How does a small helical protein grip a surface where greasy side chains alternate with polar groups? This site on a Streptomyces DUF3168 domain-containing protein mixes leucine and isoleucine with glutamine and serine along a helix, flanked by loops. A binder has to cover the hydrocarbon without leaving polar groups stranded from water.

The target sequence: MDGRVVALGTQATIISGTARSCGLGAIPLSTATPTGAALPYTVLYDLGQIPSGAPFGDPASEAAVLVQVTSYASTADIALATADKVRRAFLQRNAADTDWAFPITLTGYKVIGRESDREDGLGLSGSNYSYVQRFKLHVSTSS

The starting design, a 71-residue minibinder: SAKERRKAEEHRVLLRVAAEVEKEMGVQFSKEEIAIAAGASEGYAKNNPKASLKAFGKMLRMVFLALARNQ

Folding the sequences together gives this model.
């Protein structure tokens, strides 16, 4: 799978679900300050791909993609709330229960499954609170 | 209908914000990158139906800044 497309599409969904900036392996850009985005914000890390679901055909047609999302905030309460919005962005179903509430658009690919992998929970990062979550995306090529 | 007019306004905001970020960051967004932003826009709009077009545009600016930084 094209790792750039997976990262960018996932990052965009996190932004839309949290209404906060999301960086890719780094602090996100700010619209208001030259030093980076204001808290709360998230950082997305690509933890790698594991080819899957391709028993005897094209081994590049499907993969499990592991991602980490770390929410950062000035208080524990806000870190927990931000992490809840991340969880909903990935796992919440729409009202009709016919699809996911937040689409993940990966040009040339389709997200065919989503699950929580684990949550490491609340921590401290310097003077800020952090909340670490890992998600697994099952991705296939679009036909 | 009011829903169709709102969707048209949201699409116009998306394209305007894309153009603004392209100029500010010195980049050109691909058709694929525009599609990614459009998907995020759909998710935001469905889950925030009372959000102002200003709030919608602010969210989209965050998306396009993220896309631009990764070029």
């Amino acid at each position: 799978m094209d790792g750039r497309v997976v990262a960018l599409g996932t990052q965009a969904t996190i932004i839309s679900g949290t209404a906060r900036s999301c960086g890719l392996g780094a602090i996100p850009l700010s619209t208001a300050t030259p030093t980076g985005a204001a808290l709360p914000y998230t950082v997305l890390y690509d933890l790698g791909q594991i080819p899957s679901g391709a028993p005897f055909g094209d081994p590049a047609s499907e993969a499990a993609v592991l991602v980490q999302v770390t929410s950062y905030a000035s208080t524990a309460d806000i870190a927990l709330a931000t992490a809840d919005k991340v969880r909903r962005a990935f796992l919440q179903r729409n009202a009709a229960d016919t699809d996911w509430a937040f689409p993940i658009t990966l040009t040339g690919y389709k997200v065919i499954g989503r699950e929580s992998d684990r949550e490491d929970g609340l921590g401290l990062s310097g003077s800020n609170y952090s909340y670490v979550q890992r998600f697994k995306l099952h991705v296939s090529t679009s036909s | 209908s009011a829903k169709e007019r709102r969707k048209a306004e949201e699409h116009r905001v998306l394209l305007r914000v894309a153009a603004e970020v392209e100029k500010e960051m010195g980049v050109q967004f691909s058709k694929e990158e525009i599609a990614i932003a459009a998907g995020a826009s759909e998710g935001y709009a469905k889950n925030n139906p009372k959000a102002s077009l200003k709030a919608f545009g602010k969210m989209l600016r965050m998306v396009f800044l993220a896309l631009a930084r990764n070029q």

The binder's second helix runs along the target helix and reaches the loop around target Phe102. Its third helix sets Met59, Met62 and Val63 against target Ile15, and Leu67 against target Leu8. All structures and binding outcomes here are computed, not measured. Each mutant is made from the working design, the best one so far, and compared with it.

Does Glu32Arg + Tyr44Leu + Ala66Asp improve recognition of the target? No, predicted recognition is far worse. The original residues rest against target Thr107, Ser16 and Gln11, respectively. The mutant reverses one charge, removes a ring and adds another charge, but it cannot be placed reliably on the target, so the cause stays open.

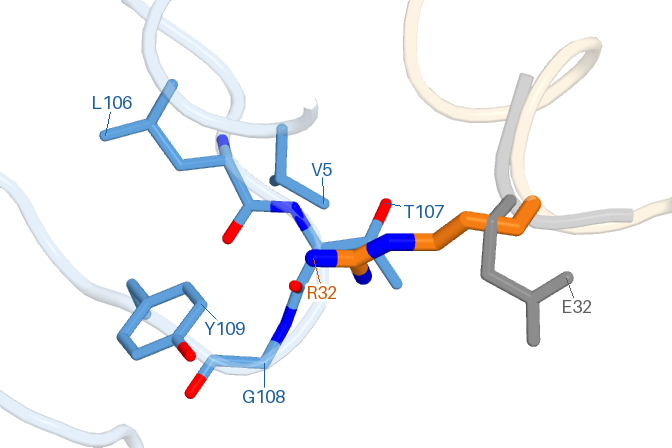
Glu32Arg overlaid on the earlier pose, with the old side chain gray, the new one orange, and target residues including Val5 and Thr107 blue. Only one of the repeated predictions is pictured each time, with dashes for its possible hydrogen bonds; the description keeps to bonds found in a majority of the models.

Is Glu32Phe + Glu33Phe + Ile36Val likely to harm binding? No, it is predicted to be about neutral, and the starting design stays. Binder Phe32 adds contact with target Val5, while position 33 trades a salt bridge to target Arg4 for packing on Leu8. The shorter Val36 only grazes the target, and binder Asn70 loses target Leu24. Gains and losses may cancel.

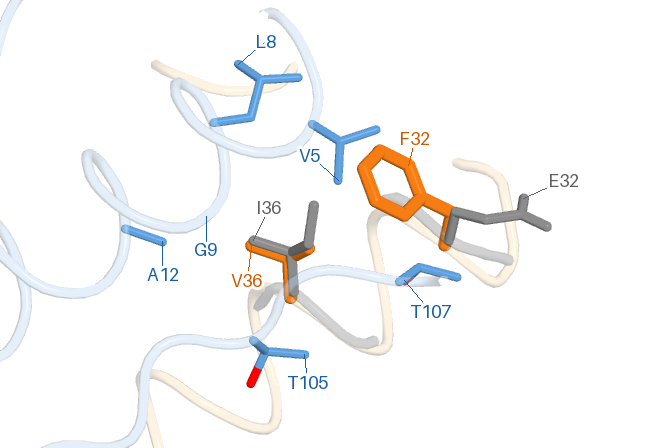
Ile36Val and Glu32Phe beside target Val5, Leu8, Ala12 and Thr107.

Will the target be bound less tightly after Arg16Glu + Tyr44Phe + Asn70Gln? No, more tightly in the prediction, and this becomes the working design. Binder Phe44 hydrogen-bonds through its backbone to target Ser16, where tyrosine packed. Binder Gln70 keeps target Leu8 and Leu24 but drops the hydrogen bond to Gln11. Position 16, in the first helix, has no lasting target contact. These contacts do not clearly explain the gain.

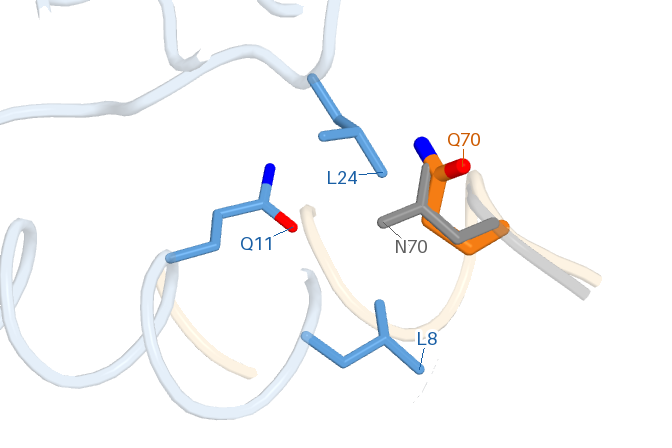
Asn70Gln with target Leu8, Gln11 and Leu24.

True or false: Glu32Arg + Asn47Pro + Ala66Pro makes a weaker binder. True, predicted binding is far weaker. No dependable pose remains to preserve contacts such as binder Asn47's hydrogen bond to the backbone of target Ala101. Proline lacks the amide hydrogen that helices rely on, so putting one in each contacting helix is a plausible cause.

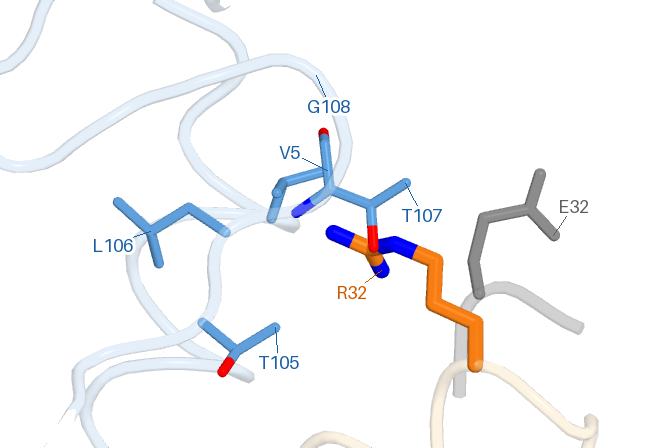
Glu32Arg overlaid on the earlier pose, near target Val5, Thr105 and Thr107.

How does Gly43Tyr + Leu67Ile + Arg69Phe compare with the working design in affinity? It is predicted to fall far short. Binder Tyr43 reaches target Thr13, Gly17 and Ala89, beyond what glycine brushed, and binder Ile67 retains target Leu8. However, binder Phe69 loses target Ala32, Asn47 loses its bond to target Ala101, and Ala66 leaves target Gln11. The bulky tyrosine may disturb the fit around it.

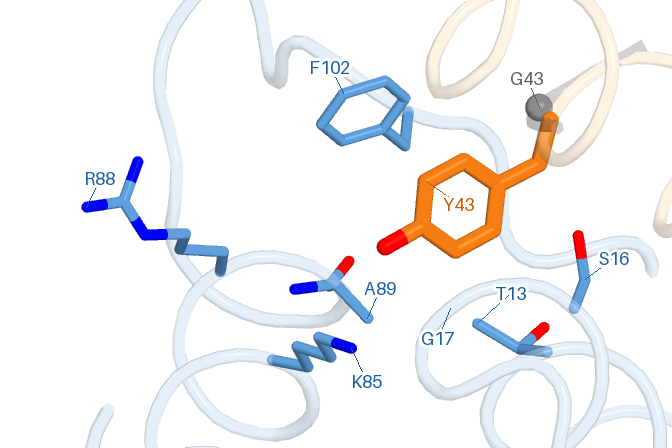
Gly43Tyr among target Thr13, Ser16, Gly17, Ala89 and Phe102.

Does Glu32Asp + Phe44Leu + Gln70Asn improve recognition? No, modelled recognition worsens greatly. Binder Asp32 still meets target Thr107, and Asn70 regains its hydrogen bond to target Gln11. But binder Leu44 hardly reaches target Ser16, and Met59 loses its packing on target Ile15. A looser center may outweigh the restored bond.

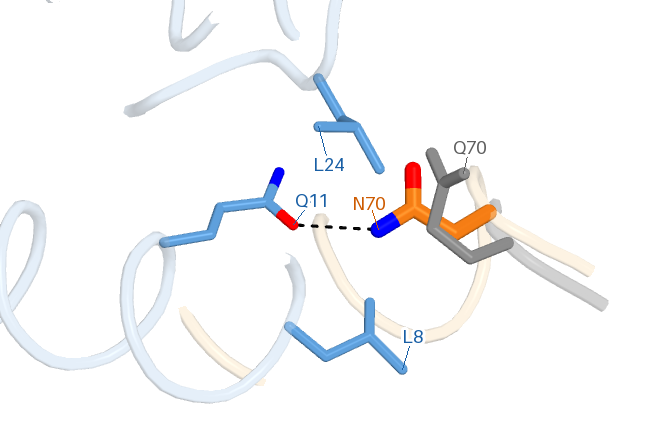
Gln70Asn with target Leu8, Gln11 and Leu24.

Is Met25Val + Gly43Lys + Val63Trp likely to be harmful? Yes, it is predicted to be very harmful, with no trustworthy bound arrangement. In the working design, Val63 fits against target Ala12 and Ile15, Gly43 skims the target, and Met25 makes no steady contact. Tryptophan and lysine may be too large for the space available.

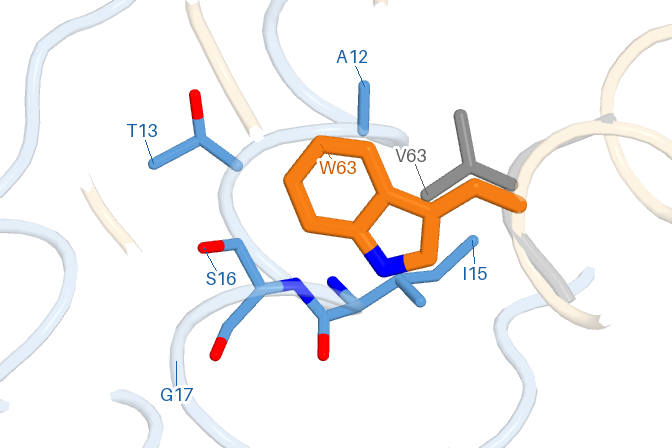
Val63Trp overlaid on the earlier pose, beside target Ala12, Ile15 and Ser16.

Will the target be held less tightly after Ala40Pro + Gly43Thr + Phe44Leu + Ala66Glu? Yes, much less tightly, by prediction. The binder shifts, moving position 40 from target Ala12 to Leu8. Its Thr43 and Glu66 find hydrogen bonds to the target backbone, but its Asn47 loses one, and Glu32 and Ile36 lose their old packing partners. A proline within the second helix may drive this rearrangement.

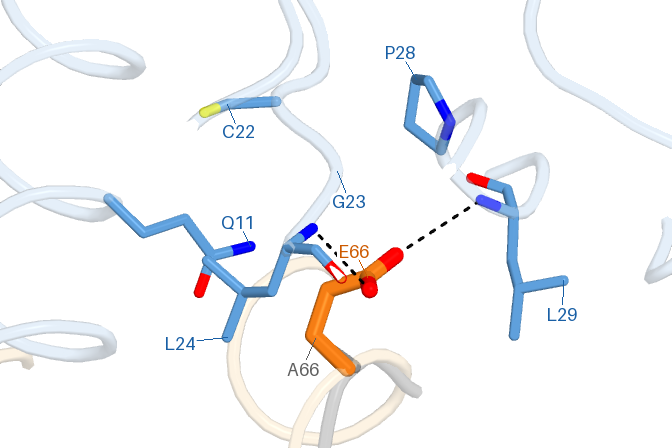
Ala66Glu near target Gln11, Leu24 and Leu29, with the old binder overlaid on the new pose.

True or false: Ala35Ile + Ala40Gly + Glu42Asp weakens binding. True, computed binding is weaker. Binder Gly40 keeps its backbone hydrogen bond to target Ser16 but has no methyl group to rest on target Ala12. Binder Asp42 draws back from target Pro103, and position 35 remains marginal. Lost packing and glycine's flexibility could both contribute, despite some new contacts elsewhere.

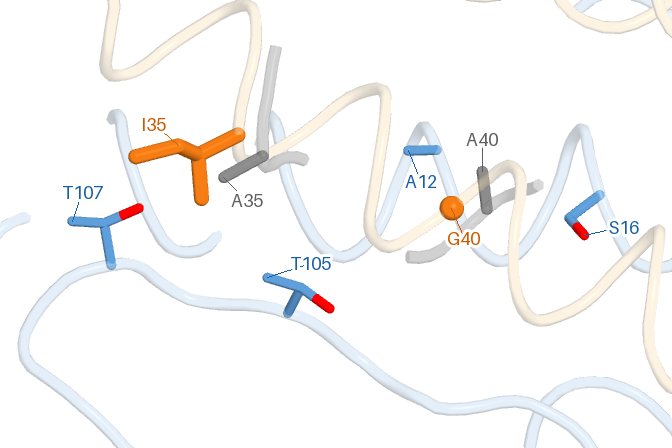
Ala40Gly and Ala35Ile with target Ala12, Ser16, Thr105 and Thr107.

How does the affinity of Glu32Tyr + Ile36Met + Phe44Lys + Arg69Asn compare with the working design's? It is expected to be far lower. The replaced residues meet target Thr107, Leu8, Ser16 and Leu29, spanning much of the site. Swapping a ring for charged lysine could be costly, but the mutant's placement is too uncertain to tell.

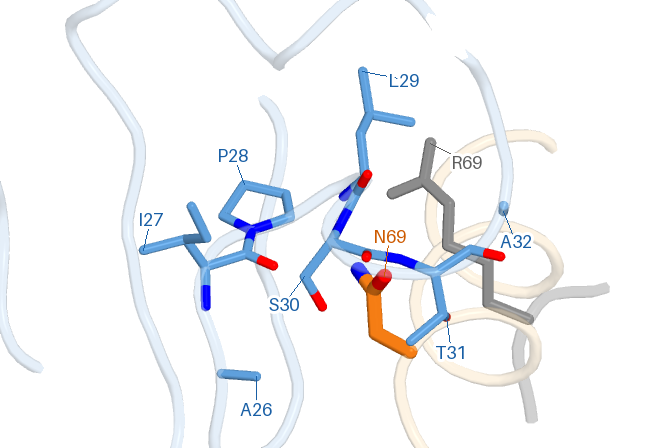
Arg69Asn overlaid on the earlier pose, along the target stretch from Ala26 to Ala32.

Does Phe44Met + Asn47Trp + Met59Leu give better recognition? No, predicted recognition drops sharply, and no convincing complex emerges. Tryptophan removes the binder amide that bonds to target Ala101, while the other mutations reshape the surface facing target Ile15 and Ser16. Any of the three could be responsible.

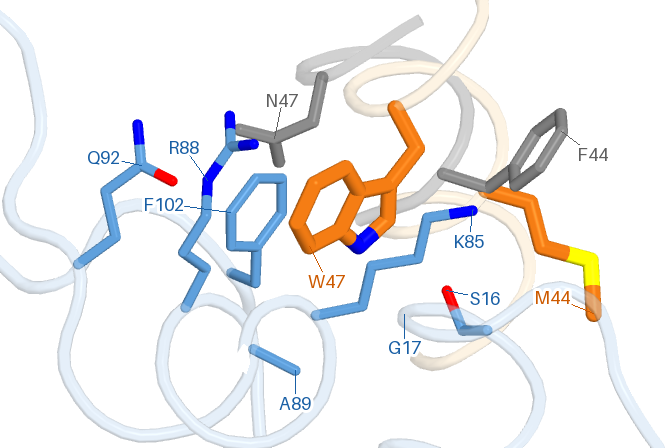
Asn47Trp and Phe44Met near target Ser16, Gly17, Gln92 and Phe102.

Is Ile36Leu + Asn47Ile + Ala66Thr likely to hurt binding? Yes, the predicted loss is large. Binder Leu36 extends its packing from target Leu8 to Ala12 and Thr105, and Thr66 still touches target Gln11. Binder Ile47 keeps target Phe102, but its hydrocarbon side chain cannot hydrogen-bond to target Ala101. The salt bridge from binder Glu33 to target Arg4 also goes. Extra packing apparently fails to make up for the polar losses.

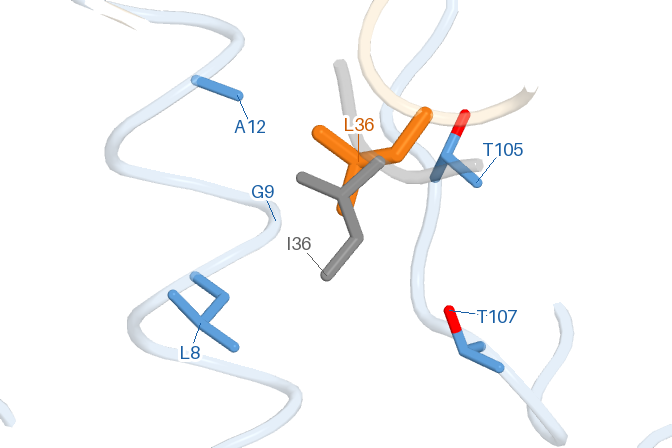
Ile36Leu with target Leu8, Ala12 and Thr105.

Will binding be looser after Gly43Thr + Lys58Pro + Met62Gln + Ala66Glu? Yes, it is modelled as far looser, with no reliable pose. Binder Met62, which lies against target Ile15 and Arg20, becomes polar. Binder Lys58 has no steady target contact, but proline there could distort the third helix. Neither explanation is tested alone.

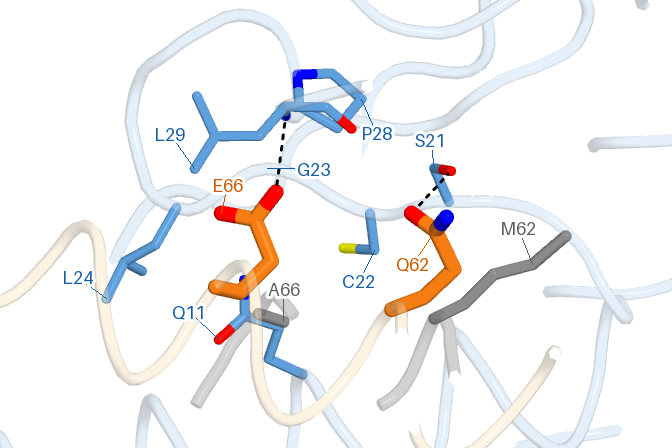
Ala66Glu and Met62Gln near target Gln11, Ser21, Cys22 and Leu29.

True or false: Ile36Tyr + Gly39Ser + Asn47Thr + Ala66Val makes a weaker binder. True, and by a wide predicted margin. Larger side chains now face target Leu8, Thr105 and Gln11, and the amide serving target Ala101 is gone. Crowding or a lost hydrogen bond is plausible, though there is no credible pose to check.

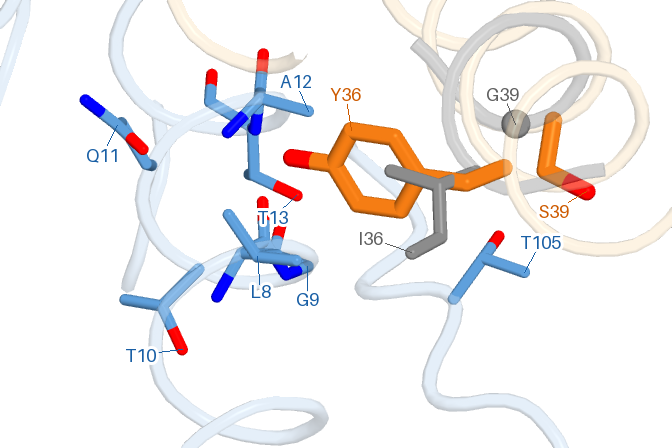
Ile36Tyr and Gly39Ser overlaid on the earlier pose, near target Leu8, Ala12 and Thr105.

How does Ile34Tyr + Glu42Asp + Ala66Glu compare in affinity? It is predicted to outperform the working design, and takes its place. Where alanine simply touched target Gln11, binder Glu66 hydrogen-bonds to it and to the backbone of target Leu29, while packing against target Cys22 and Pro28. Binder Arg61, Met62 and Leu65 gain loop contacts too, although Glu33 loses target Arg4 and Ile36 loses target Leu8.

Binder Tyr34 makes no steady contact and Asp42 only brushes target Pro103, so Glu66 is the likeliest contributor, with a carboxylate well suited to accepting hydrogen bonds. Both earlier mutants carrying it also put proline in a helix, which may have masked a benefit.

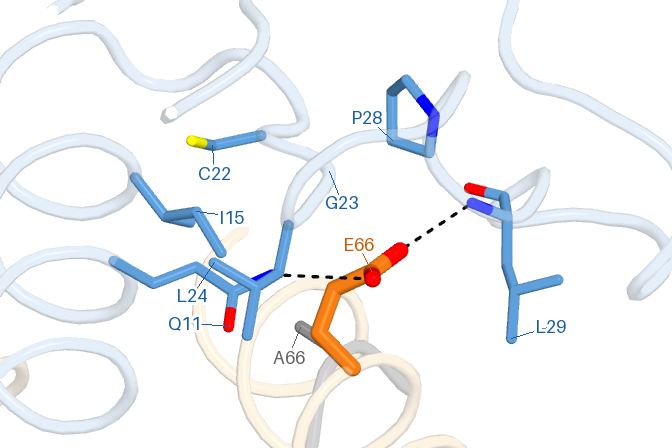
Ala66Glu among target Gln11, Cys22, Pro28 and Leu29.

Does Asn47Met + Arg69Leu + Gln70Leu improve recognition? No, computed recognition is much worse. Binder Met47 packs against target Gly17, Ala89 and Phe102 but forfeits the bond to Ala101. Binder Leu69 loses arginine's hydrogen bond to the backbone of target Ile27 and its contact with Leu29. Binder Leu70 keeps its packing but loses a backbone bond to target Arg4. These edges seem to prefer polar partners.

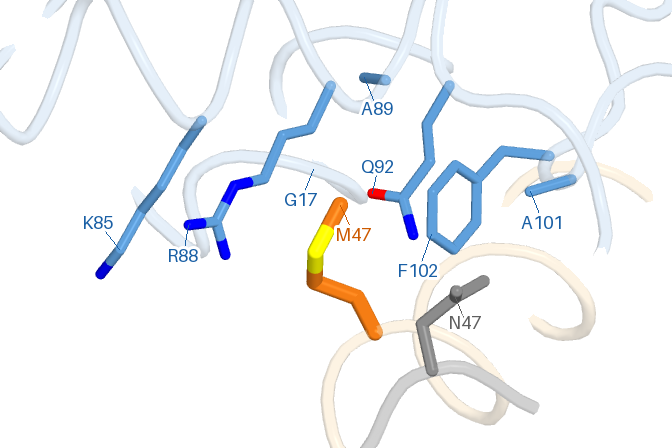
Asn47Met with target Gly17, Ala89, Ala101 and Phe102.

Is His11Tyr + Ala55Glu + Phe56Leu + Leu65Ile likely to be harmful? No, it is predicted to be beneficial, and all four mutations are kept. Binder Ile65 rests on target Leu29 and Thr31 just as leucine did, and the other positions have no consistent target contact. The contacts leave the gain unexplained, though an effect on the binder's own fold is possible.

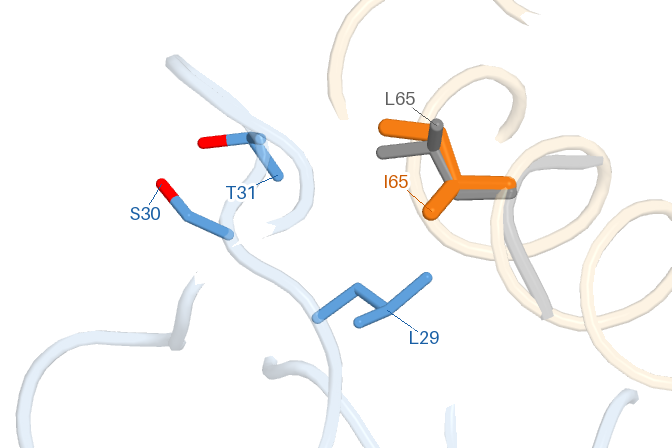
Leu65Ile beside target Leu29, Ser30 and Thr31.

That mutant is the best design overall, with a confidently modelled interface and far better predicted binding than the start. It carries His11Tyr + Arg16Glu + Ile34Tyr + Glu42Asp + Tyr44Phe + Ala55Glu + Phe56Leu + Leu65Ile + Ala66Glu + Asn70Gln.

The final sequence: SAKERRKAEEYRVLLEVAAEVEKEMGVQFSKEEYAIAAGASDGFAKNNPKASLKELGKMLRMVFIELARQQ

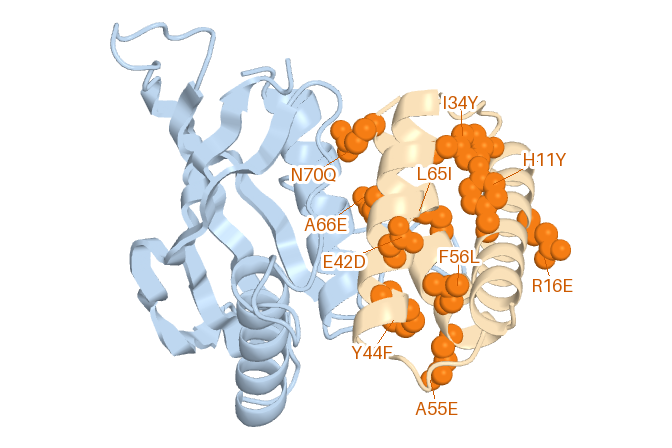
The final complex, with the target pale blue, the binder pale orange, and side chains that differ from the start as orange spheres.

What does this target want? Because mutations always come in groups here, preferences at single positions are inferences. The predictions favor a snug nonpolar center: small Ala40 against target Ala12, the binder's Met59, Met62 and Val63 around target Ile15, and aliphatic side chains at 65 and 67 for target Leu29 and Leu8. An aromatic residue is favored at binder position 44, where every mutant lacking the ring fares worse.

Around that center, the predictions favor polar side chains that reach the target's loop backbone: Asn47 for target Ala101, Arg69 for target Ile27, and Glu66 for target Leu29 as well as nearby Gln11. They disfavor prolines in the contacting helices, larger residues at binder Gly43, and trading those hydrogen bonds for more hydrophobic contact.